# Fitting a minibinder to a type II secretion system protein E domain

The target is a bacterial type II secretion system protein E domain-containing protein.

Target sequence: MGIEGFLVSSSLIGVLAQRLVRVICPKCKEPYAPPQELVDKVPFLADTVTYYGTGCDECRGTGYRGRTGIFELMVITDEIRRLVLERASSDKIRQEAVAGGMQILRESGMQKVKEGDTTIEEVLRVTQEGA

Starting binder, a minibinder: NPPYEGYPLDLYILIDKKTGEVSARVVRSETGEVLEIFRVKLPPDGAVEAARELLRQLFEKFPMFSALTLERALAFIRKVLQ

The structures and effects described here are all computed by a structural model, not measured; they are likely, but unverified.

## The loop leading into helix 2, and the helix's first turns

The first variant is T69I, in the binder loop just before helix 2. It is a poorer predicted binder than the starting design, so T69 stays. Binder T69 makes only slight contact with target F71, while I69 lies against target L16 and F71. The added contact comes with a shift of the whole binder, in which binder Y12 loses its hydrogen bond to the backbone of target M1. A likely reading is that the bulkier side chain doesn't fit here without disturbing the rest.

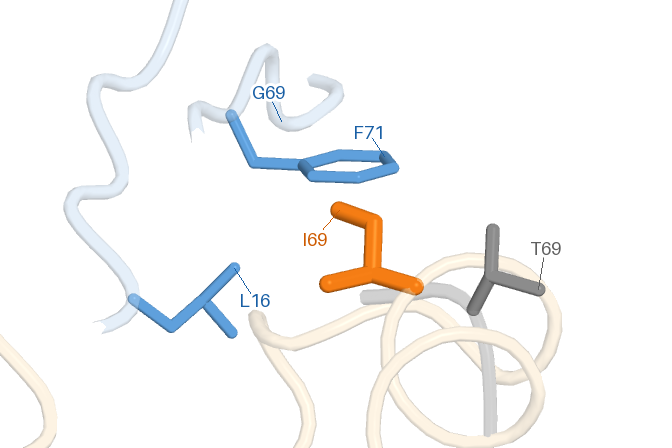
Close-up of T69I near target L16, G69 and F71 (blue), with the old side chain in gray, the new one in orange, and the old binder laid onto the new pose. Throughout, dashed lines are the polar contacts of just the one model drawn; only those that persist from model to model count as bonds in the text.

R72L changes a residue in helix 2 of the binder. Predicted binding is weaker, and R72 is kept. Both side chains rest against target F71, so this contact doesn't explain the loss. The binder also moves: its residue E5 gains a salt bridge with target R67, but the backbone pairing of binder I13 with target L16 disappears. Why the balance is unfavorable remains unclear.

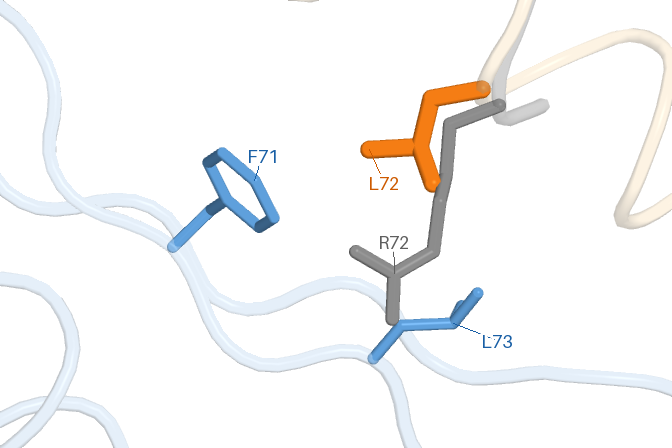
Close-up of R72L with target F71 and L73, the old binder laid onto the new pose.

## The approach to strand 1, and the strand itself

Y7R sits in the loop that leads into the binder's first strand. The replacement is predicted to impair binding, so the running best is still the starting design. Y7 lies against target R22 and R67 and hydrogen-bonds to R67; R7 has no lasting contact with the target. The probable reason is charge: an arginine placed beside two target arginines should be repelled.

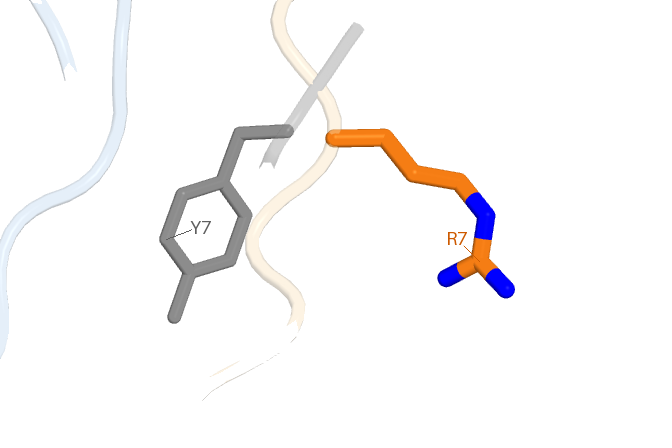
Close-up of Y7R, the old binder laid onto the new pose, with no target residue close enough to be drawn.

Y12L falls in strand 1 of the binder. It brings a predicted loss, and Y12 remains. The tyrosine nestles among target I3, F6 and A17 and hydrogen-bonds to the backbone of target M1. L12 manages only glancing contact with target L12 and G14, and the binder's position changes. Leucine is greasy too, but it has neither the aromatic ring nor the hydroxyl, which plausibly accounts for the result.

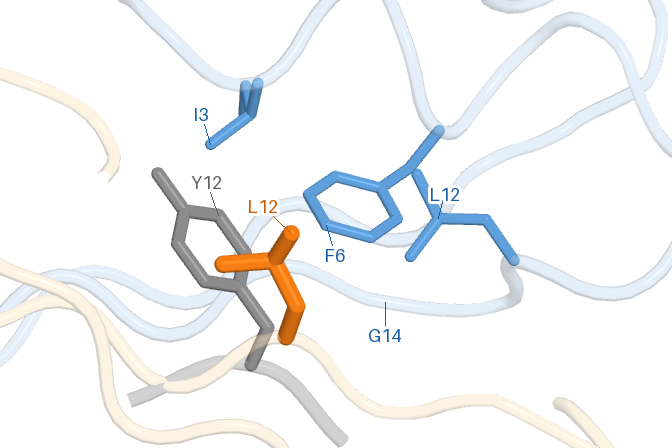
Close-up of Y12L with target I3, F6, L12 and G14, the old binder laid onto the new pose.

## Helix 2 and the neighboring strand 2

F76N is a replacement in the middle of the binder's interface helix. It is predicted to diminish binding and is not carried forward. F76 covers a greasy patch of the target made of G14, V15, L16, L73 and M74, whereas N76 just grazes V75. A small polar side chain is a poor substitute for an aromatic ring on such a surface, and that probably contributes. The binder also shifts, so other contacts change as well.

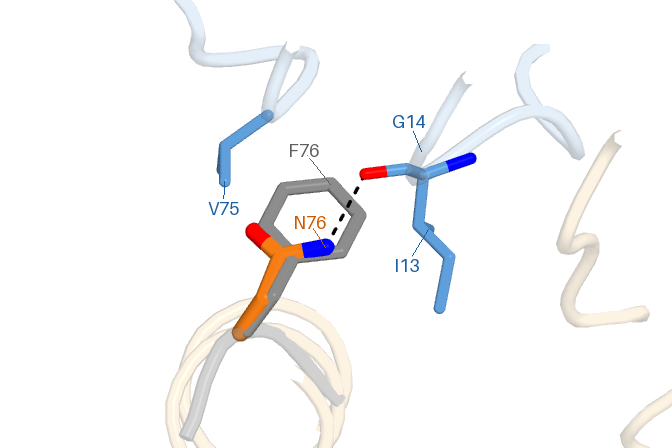
Close-up of F76N with target I13, G14 and V75, the old binder laid onto the new pose.

R25Y lies in strand 2 of the binder. Here there is a large predicted gain, and the replacement is carried forward into the running best. Residue 25 rests against target F6 both before and after, so what changes is the kind of contact: an aromatic ring now meets an aromatic ring, which may suit F6 better than a charged chain does. Nearby, binder Y12 adds contact with target G2, and binder L14 with target L12.

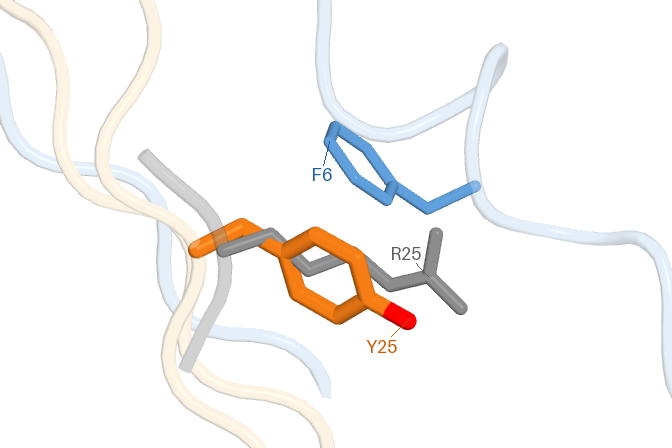
Close-up of R25Y with target F6.

V80F, near the end of helix 2, is tried on the design that now carries Y25. It is a much poorer predicted binder, so V80 stays. F80 keeps the valine's contact with target I13 and adds V75, yet the binder is displaced. Binder D10 no longer lies against target R19, and binder Y12 loses its hydrogen bond to the backbone of M1. The larger ring seems to demand more room than this spot offers.

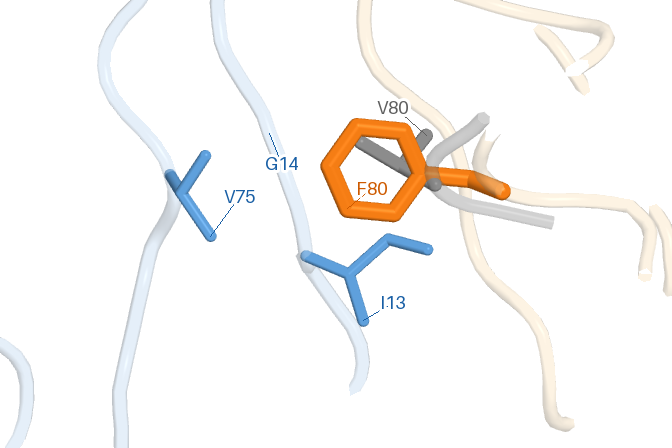
Close-up of V80F with target I13, G14 and V75.

## The N-terminal loop

G6Q is in the loop near the start of the binder. Predicted binding is about the same, and the running best keeps G6. The glycine has only faint contact with target R22 and R125, and Q6 establishes nothing lasting. With so little at stake on either side, a neutral result is unsurprising.

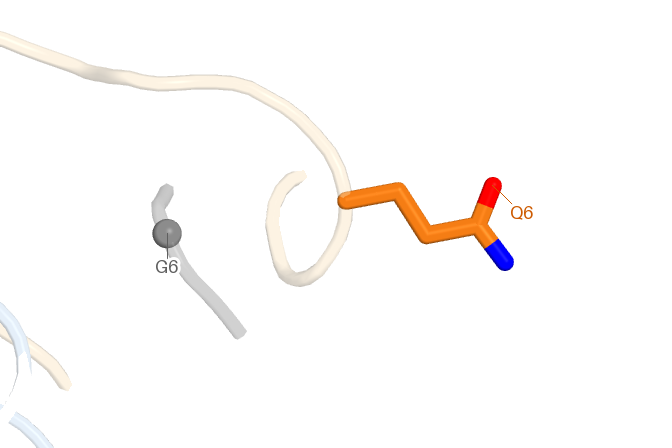
Close-up of G6Q, the old binder laid onto the new pose, with no target residue close enough to be drawn.

P8D is two residues further along the same loop. This variant is a better predicted binder, and D8 joins Y25 in the running best. P8 has no lasting contact with the target; D8 forms a salt bridge with target R125. The opposite charges offer a simple explanation for the improvement.

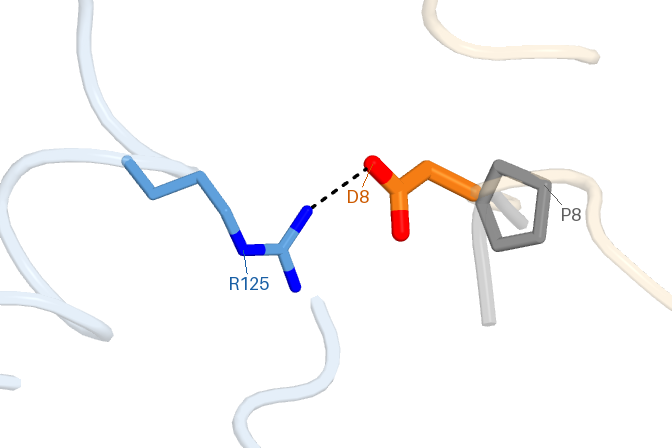
Close-up of P8D with target R125.

## Strand 1 and the turn after it

Y12F returns to strand 1 and removes only the tyrosine's hydroxyl. Predicted binding barely changes, and Y12 is retained. Both rings sit against target G2, I3, F6 and A17. In this running best, the model shows no steady hydrogen bond from Y12 to the target, so the hydroxyl has little to lose, which fits the neutral outcome.

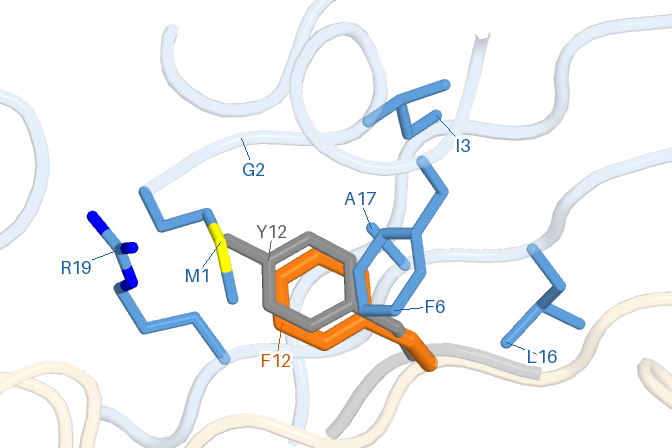
Close-up of Y12F with target M1, G2, I3, F6, L16, A17 and R19.

K18N is in the loop that follows strand 1. The replacement makes no clear predicted difference, so K18 stays. Lysine and asparagine both rest against target S11, and no other contact changes. The side chain's length and charge appear to matter little at this position.

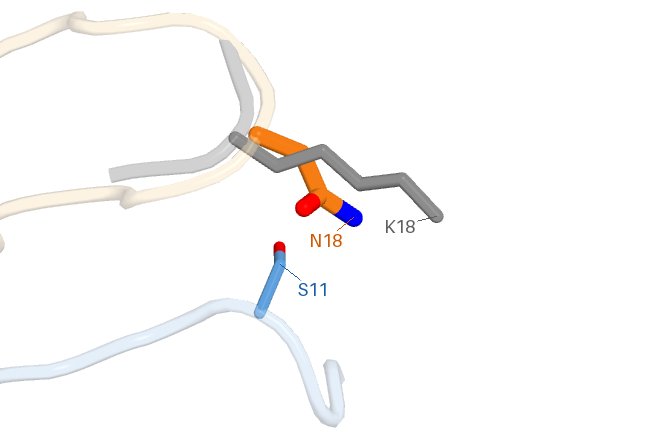
Close-up of K18N with target S11.

## The loop before helix 2, and the helix again

T69S revisits the position where isoleucine was tried. It is predicted to boost binding, and S69 is carried forward alongside Y25 and D8. The contacts at the site don't explain this: T69 hydrogen-bonds to target Q18 and touches F71, while S69 has no steady contact. Elsewhere, binder L68 now lies against target F71, and binder V80 against target G14. Perhaps the smaller side chain lets its neighbors settle closer.

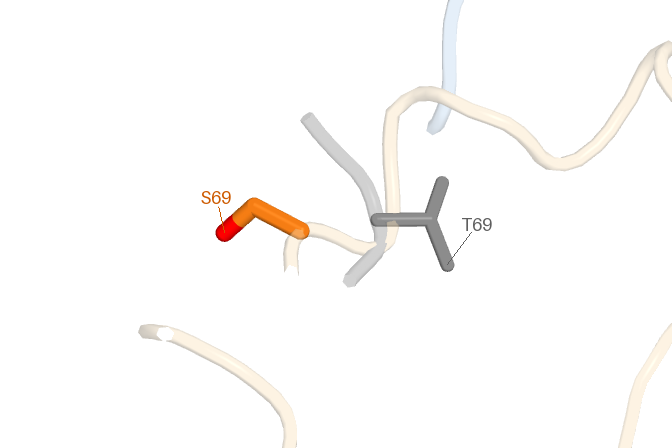
Close-up of T69S, the old binder laid onto the new pose, with no target residue close enough to be drawn.

F76L keeps a greasy side chain at the position where asparagine was tried. There is a large predicted loss, and F76 remains. L76 still meets target L16 and L73 and gains F71, but it gives up G14 and V15. Taken with F76N, this suggests that greasiness alone isn't enough and that the broad aromatic ring matters.

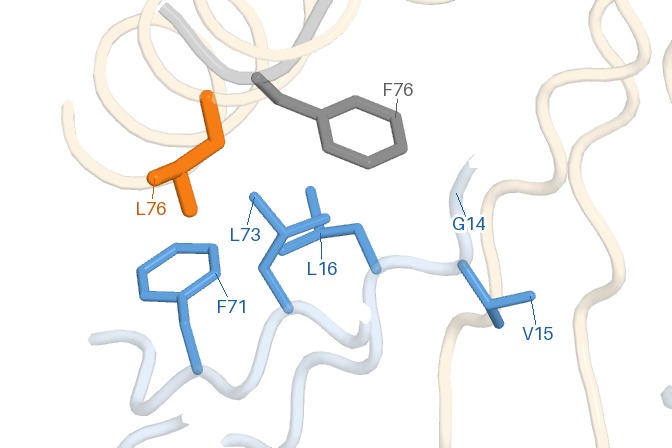
Close-up of F76L with target G14, V15, L16, F71 and L73.

M64A shortens a side chain in the loop ahead of helix 2. Predicted binding is weaker, so the running best keeps M64. Both residues touch target L20, and no other contact changes. Alanine is much smaller, however, and probably covers less of that leucine.

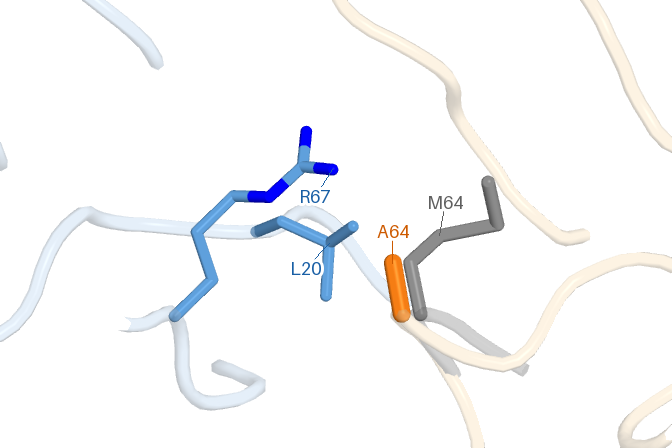
Close-up of M64A with target L20 and R67.

Y12F is tried again, now on a running best that also carries S69. This time it is predicted to impair binding, and Y12 stays. The ring's contacts with target G2, I3, F6 and A17 are unchanged. Here, though, Y12 does hydrogen-bond to the backbone of M1, and F12 cannot. That lost bond is the likeliest cause, and it would also explain why the same replacement was neutral when the bond was absent.

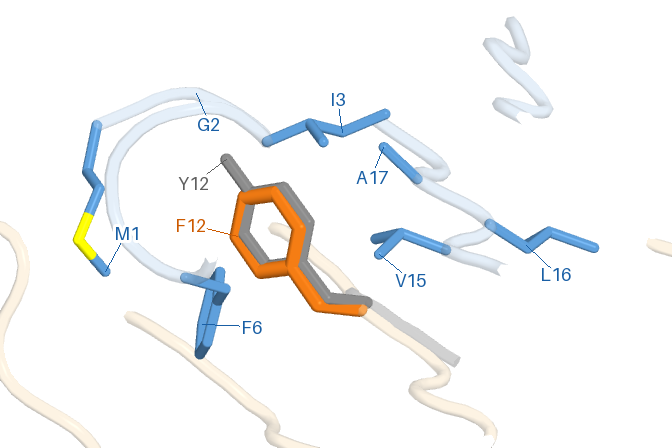
Close-up of Y12F with target M1, G2, I3, F6, V15, L16 and A17.

F65T sits beside M64 in the same loop. It is a poorer predicted binder, and F65 is kept. The phenylalanine lies against target Q18 and L20; T65 holds on to L20 and exchanges Q18 for R67. Binder L68 also loses target F71, and binder V80 loses G14. A smaller, more polar side chain is probably a weaker partner for L20.

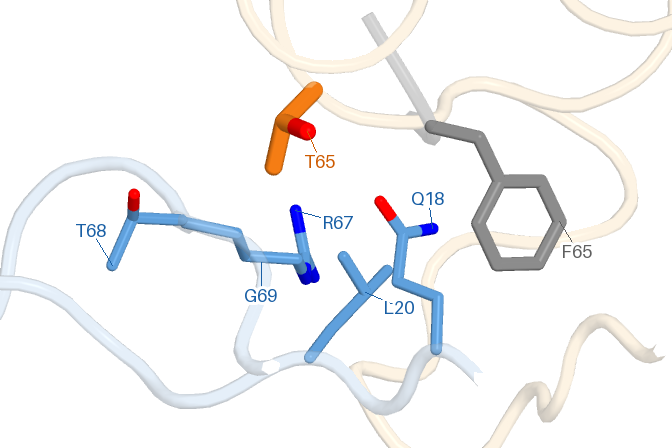
Close-up of F65T with target Q18, L20, R67, T68 and G69.

L68E places an acid in this loop. Its predicted binding is level with that of the running best, so L68 stays. E68 still touches target F71 and adds a salt bridge with target K112, while binder V80 loses its contact with G14. The new charge pairing may be offset by such losses.

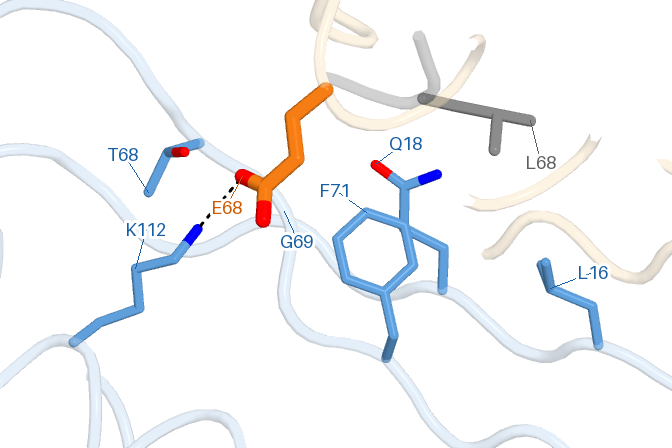
Close-up of L68E with target L16, Q18, T68, G69, F71 and K112.

## The final design

The overall best is the starting binder with R25Y, P8D and T69S, and its predicted binding is far stronger than that of the start.

Final binder: NPPYEGYDLDLYILIDKKTGEVSAYVVRSETGEVLEIFRVKLPPDGAVEAARELLRQLFEKFPMFSALSLERALAFIRKVLQ

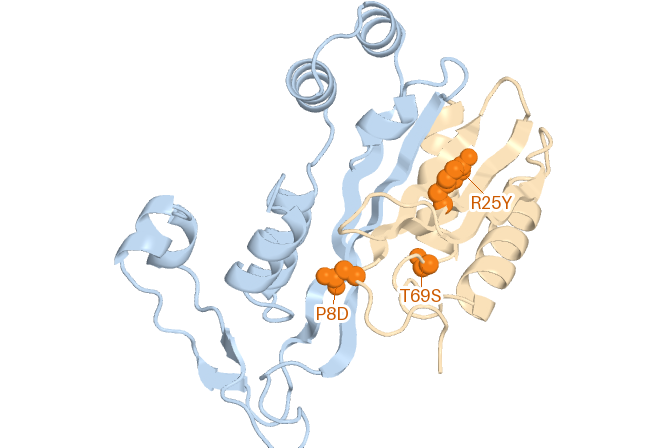
The whole final complex, target in pale blue and binder in pale orange, with the side chains that differ from the start as orange spheres.

## What this target wants from a binder

The predictions favor a binder that lines its first strand along the target and covers the greasy surface beside it. In the final model, L11, I13 and I15 of the binder pair through their backbones with target Q18, L16, G14 and I13. None of these three was varied, so their importance is inferred from the structure alone.

Aromatic side chains carry much of the rest. Position 76 favors phenylalanine, since both asparagine and leucine are predicted to be worse. Position 12 favors tyrosine: leucine is worse, and phenylalanine matches it only where the hydrogen bond to M1 is absent. Tyrosine at 25 suits target F6 better than arginine, and at 65 phenylalanine is preferred to threonine. Methionine at 64 outdoes alanine over L20.

Size has limits. Valine is favored over phenylalanine at 80, and at 69 serine is favored over threonine, with isoleucine poorer than threonine, though the benefit of serine isn't explained by its own contacts.

Charge should complement the target's arginines. An acid at 8 can reach R125, and D10 pairs with R19, though D10 was never varied. Arginine at 7, near R22 and R67, is best avoided. Still, positive charge isn't ruled out everywhere, because R72 is preferred to leucine for reasons that remain unclear. Positions 6, 18 and 68 tolerated the single replacement tried at each, so they seem to be places where other needs of the design could be met.